# An antibody Fv against an ImpA family type VI secretion system protein

The target, an ImpA family protein from Pseudomonadota or possibly one domain of it, has the sequence: MDTDTLLAPVDADNPCGDNLEYDADFLAMEQAATGKAEQQFGSTIIPEEAPDWVQVERLATSLLTRTKDLRVMLYLTRAWTQLRGLPGYADGLTLVHQSMTRYWDTLQPPLEF

The starting Fv is: VH: EVQLQQSGAELVKPGASVKLSCTASGFTFDIYPLHWVKQRPEKGLEWIGRIIRVLGLTKYDPKFQDKATITADTSSNTAYLQLSSLTSEDTAVYYCAGRDKSSKLYWGQGTTLTVSS VL: DIQMTQSPASLSASVGETVTITCRASGNIRSRLAWYQQKQGKSPQLLVYNANTLADGVPSRFSGSGSGTQYSLKINSLQPEDFGSYYCQHYFGGPWTFGGGTKLEIK

Here is the predicted structure of the unmutated complex.
């Protein structure tokens, strides 16, 4: 999904949608970006899990069809950087810049205050 | 919980530059703007500008565009206000202010800057 | 560039009285308006945001109202701790603009 598609308004009357920070996909995206550290319970070792940037990309692009949220865009930028290198970082910054220019009044979360 | 700690008072000469700091603690994710505000006794509160620290994105009041430079160091959770070509008009208390995802707005304690020959 | 005109500049009142401070914006700020209290020698403290939303921990004797270009802060039943300076501030569009302030003094 390209940046032009991700920039499309959610709805004509509500172009940035709602705050989805408690949405299950939002929480799953945050979890996927965090991974898990190695854990030890007696002689049992649960190994470290690295962040799943493919999953972060999938969830973030899906969320951006329902909300224009700076946090989601930053997670997507991180995933694109990890998956695509410098071109992915550039695409992520373009998405953020264009979203802030186009949607400043309605962007999630509100940043005026 | 969330606290903004500002650097100590400064006494500087006209023509010099100064860099004031504001260190945040208790922030989880730093997408919210951090603002700098000037207060002189006879002029009230004046907004200088803000930075969105995670992006390094700044915006200034036009009156301060050529006076002030706002920067940040995300590794130390510190924002800076640099003031150049100091004059007596720059003598003031300078505050940083910011918020987290809640509605609560936090203010630093203020830094007194005195510009004197 | 939206200017804020705050009035009165100073106000004397007694404990127990009700006072109102007003702010007029030179253009529609769509209720992106905050009120602050500042005690001498201290940082400003948020009282109200979004014109009428009371900040956490602020006593209910404070209330904000208004829309468009006209806004008010009302303080019912003044207490000794309410004396100090008050500022309105808009944040419409992202930049902050403060009103000139109101010094509330004990009569």
């Amino acid at each position: 999904m390209d940046t032009d598609t991700l920039l499309a308004p959610v709805d004509a009357d509500n172009p940035c949608g709602d705050n989805l920070e408690y949405d299950a996909d939002f929480l799953a995206m945050e979890q996927a970006a965090t991974g898990k550290a190695e854990q030890q319970f007696g002689s049992t070792i649960i190994p470290e899990e690295a962040p799943d940037w493919v999953q972060v990309e999938r969830l973030a692009t899906s969320l951006l069809t329902r909300t224009k949220d700076l946090r989601v865009m930053l997670y997507l930028t991180r995933a694109w950087t990890q998956l695509r290198g410098l071109p992915g970082y550039a695409d992520g910054l373009t998405l953020v810049h264009q979203s802030m220019t186009r949607y400043w009044d309605t962007l999630q979360p509100p940043l005026e205050f | 919980e969330v606290q903004l700690q500002q650097s100590g008072a400064e006494l500087v000469k006209p023509g010099a530059s100064v860099k004031l700091s504001c260190t945040a603690s208790g922030f989880t994710f730093d997408i919210y703007p951090l603002h700098w505000v000037k207060q002189r006794p006879e002029k009230g509160l004046e907004w200088i500008g803000r930075i969105i620290r995670v992006l390094g994105l700044t915006k200034y009041d036009p009156k301060f565009q050529d006076k002030a430079t706002i920067t940040a160091d995300t590794s130390s959770n510190t924002a800076y206000l640099q003031l150049s070509s100091l004059t007596s008009e720059d003598t003031a208390v300078y505050y940083c202010a910011g918020r987290d995802k809640s509605s609560k707005l936090y203010w630093g304690q203020g830094t007194t800057l005195t510009v004197s020959s | 560039d939206i200017q804020m005109t705050q009035s009165p500049a100073s106000l004397s009142a007694s404990v127990g009285e009700t006072v109102t401070i007003t702010c007029r914006a030179s253009g529609n700020i769509r209720s992106r308006l905050a009120w602050y209290q500042q005690k001498q020698g201290k940082s400003p403290q948020l009282l109200v945001y979004n014109a009428n939303t009371l900040a956490d921990g602020v006593p209910s004797r404070f209330s904000g109202s208004g829309s468009g270009t006209q806004y008010s802060l009302k303080i019912n039943s003044l207490q000794p701790e309410d004396f100090g300076s008050y500022y309105c501030q808009h944040y419409f569009g992202g930049p902050w603009t403060f009103g000139g302030g109101t010094k509330l003094e004990i009569k």

The site has a helical part (L70, R71, L74, L93, V96 and M100) and a loop part (W104, D105, T106 and P109 through F113). Target residues carry no prefix, while H: and L: mark the binder's heavy and light chains, each numbered sequentially. All structures are computed rather than measured, as is every judgement of whether a mutation helps or harms binding. Each mutant is made from, and compared with, the best design so far, called the parent.

## CDR-L3 and the surroundings of E112 and F113

With H:L55D/H:R99F/L:Y91R/L:G94P, the binder is predicted to hold the target far less firmly. In the parent, H:L55 rests against L70 and V96, H:R99 against F113, and L:Y91 against E112 and F113, while L:G94 grazes W104 and E112. New charges beside nonpolar target residues could be costly, but the mutant cannot be placed reliably, and no single mutation can be blamed.

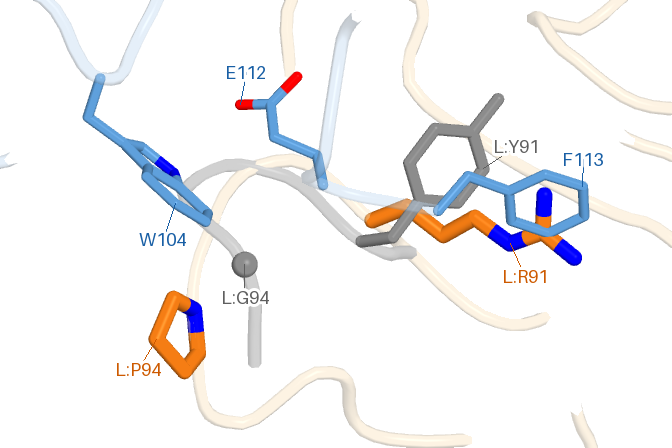
L:Y91R/L:G94P laid onto the parent's pose near W104, E112 and F113, with old side chains gray, new ones orange and target residues blue. Dashes in these pictures mark polar contacts in a single prediction; the text goes by what most predictions agree on, which may be fewer bonds.

L:G94T is expected to weaken the complex greatly. The glycine makes only glancing contact with W104 and E112, yet threonine leaves the binding mode uncertain. The position may lack room for a side chain, or the loop may need backbone angles that glycine adopts most easily.

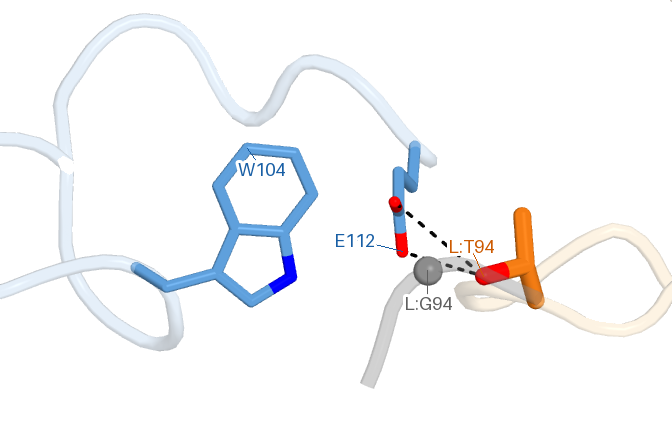
L:G94T beside target residues W104 and E112.

For the H:R99H mutant, the computed strength of binding shrinks sharply. The parent's arginine lies against F113, and no dependable complex emerges with histidine. A shorter, stiffer and usually neutral side chain probably cannot reproduce arginine's fit against the aromatic ring.

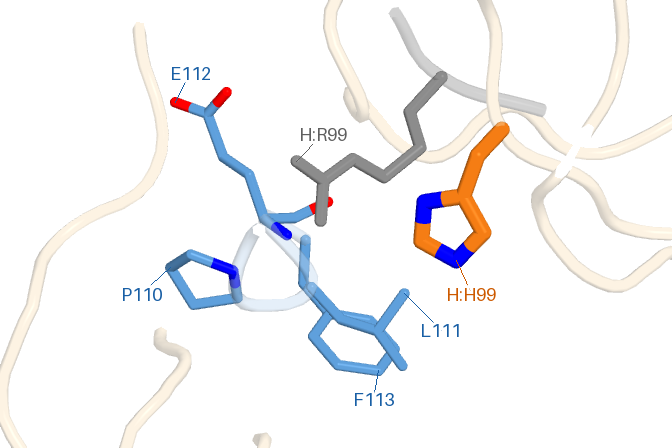
H:R99H with target residues P110, L111, E112 and F113.

According to the prediction, H:L105M/L:R32L/L:Y91F/L:F92L binds far worse than the parent. Before mutation, L:R32 forms a salt bridge with E112, H:L105 meets F113, L:Y91 meets both, and L:F92 brushes E112. Leucine cannot keep the salt bridge, which is a plausible cause, although the mutations are not separated and the new contacts are uncertain.

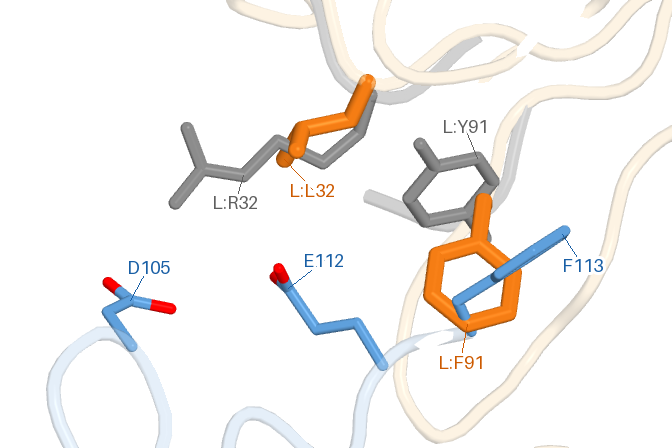
L:R32L/L:Y91F laid onto the parent's pose near D105, E112 and F113.

If H:I31V/H:V54P/L:Y91P/L:G94K is engineered into the binder, the target is expected to find it a much looser partner. On the helical side, the parent's H:I31 leans on R71 and H:V54 just reaches L74. The mutant, which has no trustworthy placement, also loses the L:Y91 ring beside E112 and F113 and the glycine at L:94. Either loss could matter, as could backbone strain from the prolines.

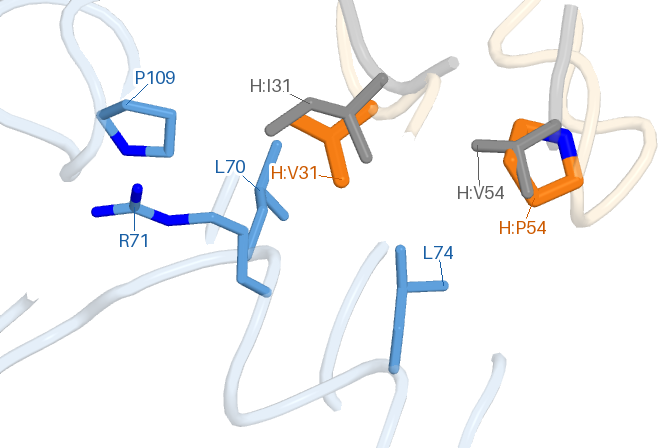
H:I31V/H:V54P with target residues L70, R71, L74 and P109.

With L:G93V, the modelled binder holds the target much less firmly. L:G93 hydrogen-bonds through its backbone to W104 and E112. A branched side chain may obstruct this close approach or reshape the loop, though the mutant's geometry is too uncertain to tell.

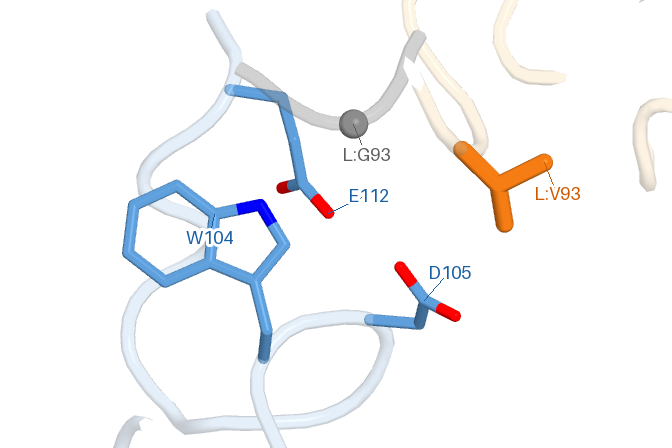
L:G93V beside target residues W104, D105 and E112.

H:F29E/L:Y91F/L:F92M/L:G93M is expected to weaken the complex severely. H:F29 has no lasting target contact, whereas the mutated light-chain residues all adjoin E112 in the parent. No clear binding mode remains. Replacing L:G93 may suffice to explain this, as with valine, but a charge at the usually buried H:29 could also disturb CDR-H1.

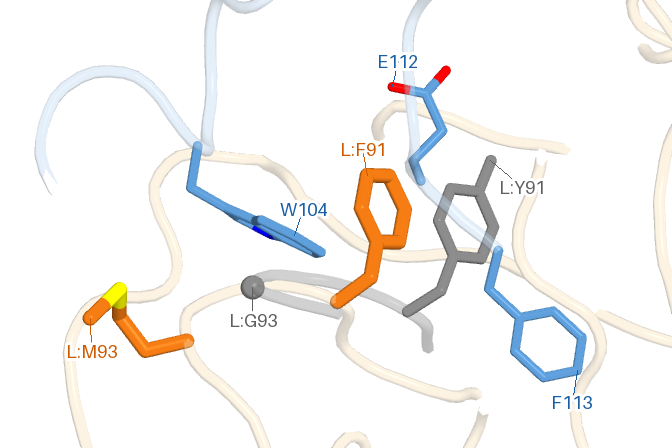
L:Y91F/L:G93M with target residues W104, E112 and F113.

For L:G94P alone, the predicted strength of binding falls steeply. The glycine's light contact with W104 and E112 gives way to an unresolved arrangement. Since threonine and proline both fare badly, glycine's smallness or flexibility seems to be what counts. The starting design is still the parent.

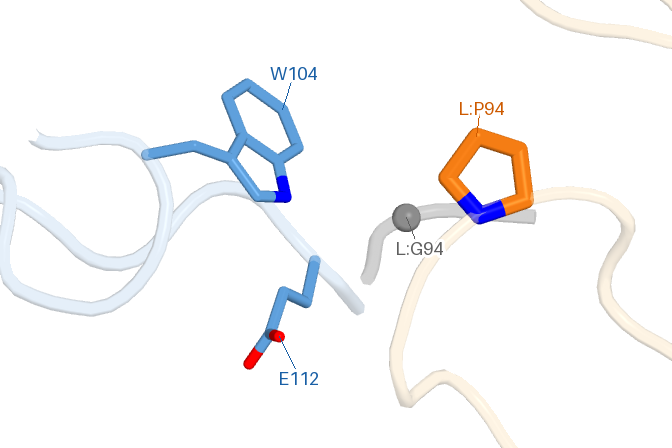
L:G94P laid onto the parent's pose near W104 and E112.

## CDR-L1 and CDR-H1

According to the prediction, L:R30N binds better than the parent. Neither arginine nor asparagine makes a steady contact with the target here, so the contacts do not explain the gain. This mutant becomes the parent.

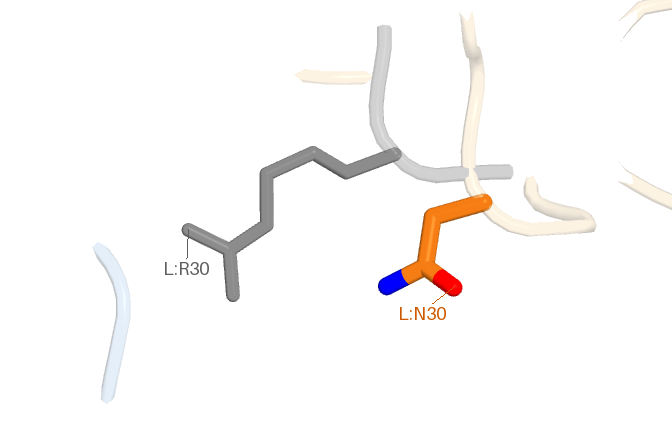
L:R30N, with no target residue near enough to be drawn.

If H:P33T is introduced, the target is predicted to find the binder a far looser partner. The proline sits against L111, while the threonine mutant cannot be positioned with confidence. Proline offers both a nonpolar ring and a constrained backbone, and the polar, more flexible threonine probably replaces neither well.

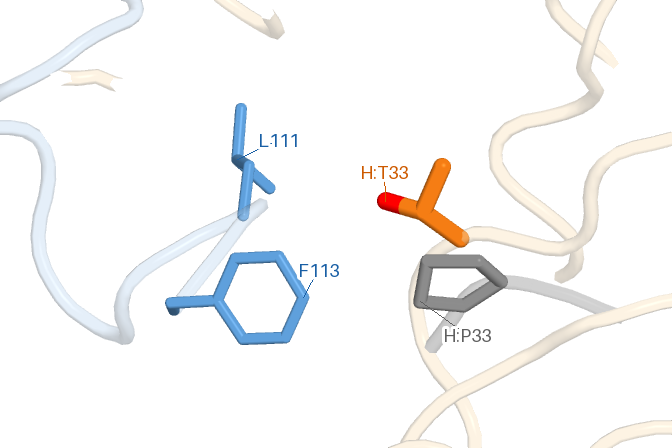
H:P33T with target residues L111 and F113.

## CDR-H3, CDR-H2 and the adjoining light-chain loops

With H:K101E/H:S103K/L:N30G/L:G93D, the binder is computed to hold the target far less firmly. In the parent, H:K101 and L:N30 make no persistent contact, and H:S103 only skims F113. The new contacts are unknown, but L:G93D is the likeliest culprit, since it replaces a sensitive glycine and puts a carboxylate near the acidic D105 and E112.

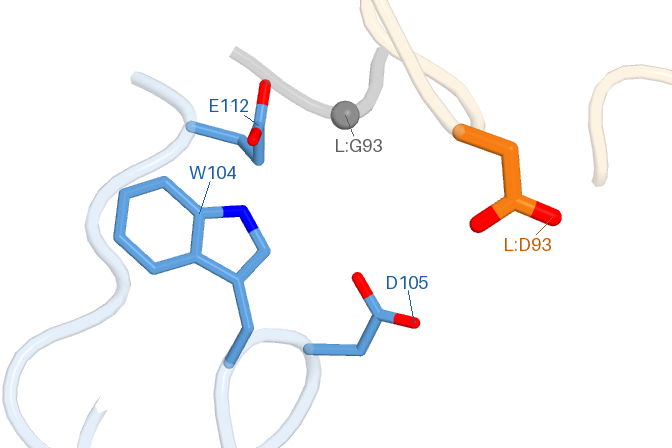
L:G93D beside target residues W104, D105 and E112.

H:S103R is expected to weaken the complex. Serine's faint contact with F113 is exchanged for arginine lying against P110. Closer packing thus need not improve predicted binding, perhaps because ordering and partly desolvating a long, charged side chain costs more than this contact returns. The parent is retained.

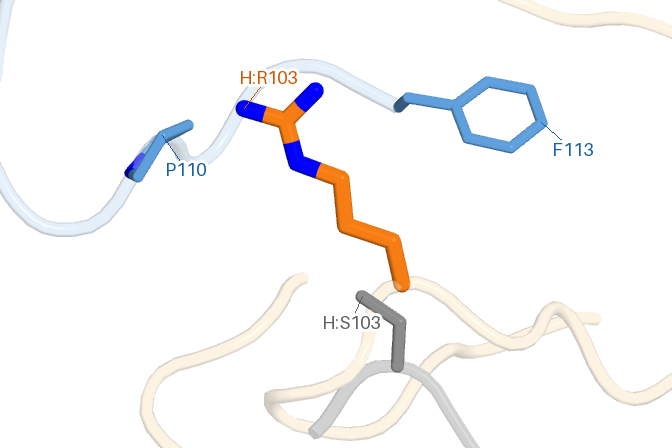
H:S103R with target residues P110 and F113.

For H:R50Y/H:L55T/H:S103D/L:Y91D, the modelled strength of binding drops greatly. The parent's H:L55 nestles among L70, V96 and M100, and L:Y91 lies against E112 and F113, while H:R50 and H:S103 lightly touch W104 and F113 respectively. The mutant has no reliable pose. Lost hydrophobic surface and repulsion between the new aspartates and E112 are both possible causes.

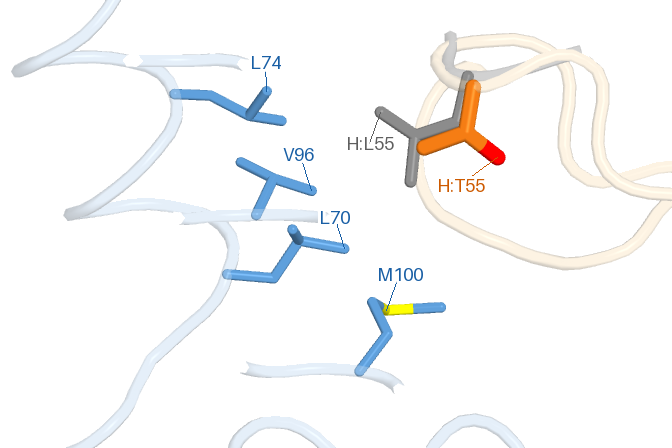
H:L55T laid onto the parent's pose near L70, L74, V96 and M100.

According to the prediction, H:R53Q/H:S103R/H:L105F/L:F92L binds better than the parent, which it replaces. Where serine only skimmed F113, H:R103 hydrogen-bonds to that residue's backbone and rests on P110. H:F105 takes over leucine's contact with F113, and the unchanged H:R99 gains contact with E112. The marginal contact of L:92 shifts from E112 to D105, while H:53 still has no steady partner.

Because H:S103R alone is unfavorable, its companions must matter. An aromatic neighbor at H:105 might position F113 for the new hydrogen bond, but the gain can be credited only to the set.

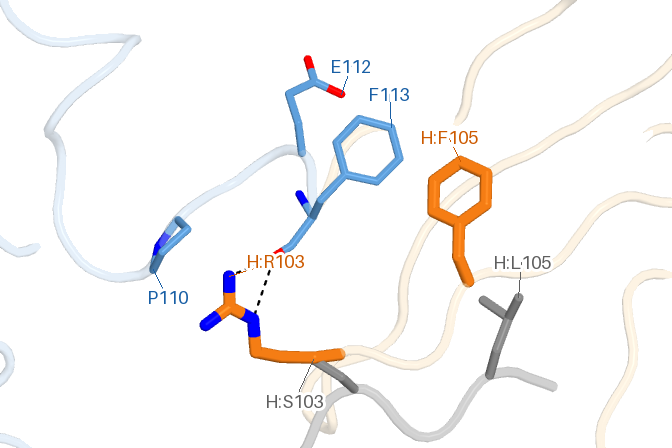
H:S103R/H:L105F with target residues P110, E112 and F113.

If H:H35R/H:R103Y/H:F105V/L:L92S is built into this parent, the target is expected to find it a much looser partner. The mutations replace the histidine that hydrogen-bonds to E112, the arginine that engages P110 and the F113 backbone, the phenylalanine against F113, and the leucine grazing D105. No convincing complex results, plausibly because so much of the grip on the target's loop changes at once. The parent stands.

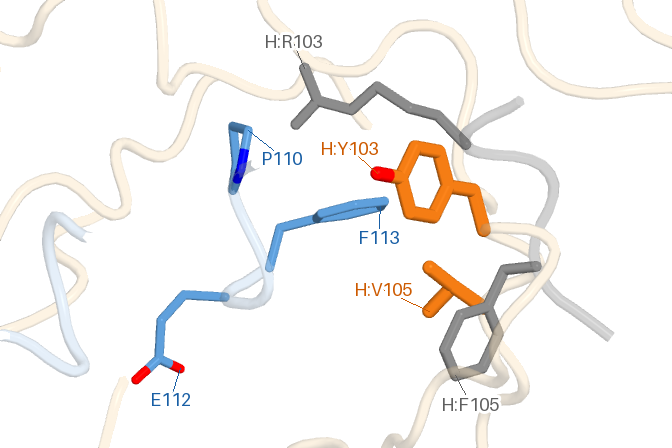
H:R103Y/H:F105V with target residues P110, E112 and F113.

## The assembled interface

The best design carries H:R53Q/H:S103R/H:L105F/L:R30N/L:F92L. It is predicted to bind far better than the starting Fv, and its interface is modelled with confidence.

Its sequence is: VH: EVQLQQSGAELVKPGASVKLSCTASGFTFDIYPLHWVKQRPEKGLEWIGRIIQVLGLTKYDPKFQDKATITADTSSNTAYLQLSSLTSEDTAVYYCAGRDKSRKFYWGQGTTLTVSS VL: DIQMTQSPASLSASVGETVTITCRASGNINSRLAWYQQKQGKSPQLLVYNANTLADGVPSRFSGSGSGTQYSLKINSLQPEDFGSYYCQHYLGGPWTFGGGTKLEIK

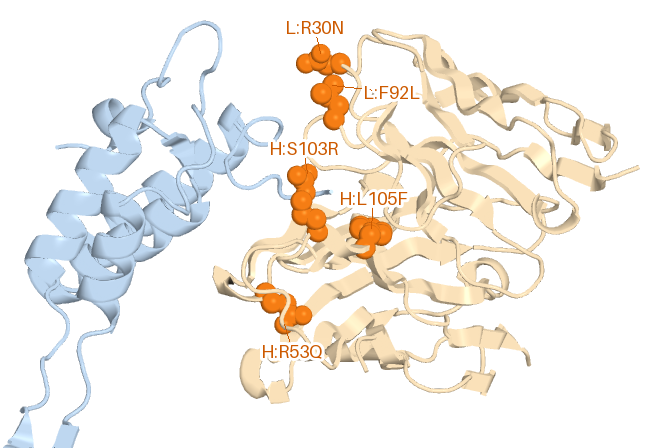
The whole final complex, with the target pale blue, the binder pale orange and side chains that differ from the start as orange spheres.

## What the site asks of a binder

The predictions favor a binder that encloses F113 with aromatic and aliphatic side chains, here H:F105, L:Y49, L:Y91, L:L46 and L:A34. Arginine suits H:99, where it runs along L111 to F113 and hydrogen-bonds to the P110 backbone. At H:103, arginine is favored only with its accompanying mutations, when it also bonds to the F113 backbone.

The acidic residues call for hydrogen-bonding partners. In the final model, H:H35 and L:W96 serve E112, while L:R32 and the L:G93 backbone now engage D105. Largely nonpolar side chains cover the rest: H:I31 at L70, R71 and P109, H:Y32 and H:P33 around L111, and H:I52 and H:L57 at M100.

The single mutants argue for keeping glycine at L:93 and L:94, proline at H:33 and arginine at H:99, and for asparagine over arginine at L:30. Less directly, the combined mutants suggest avoiding polar replacements for H:L55 and the loss of the aromatic ring at L:91.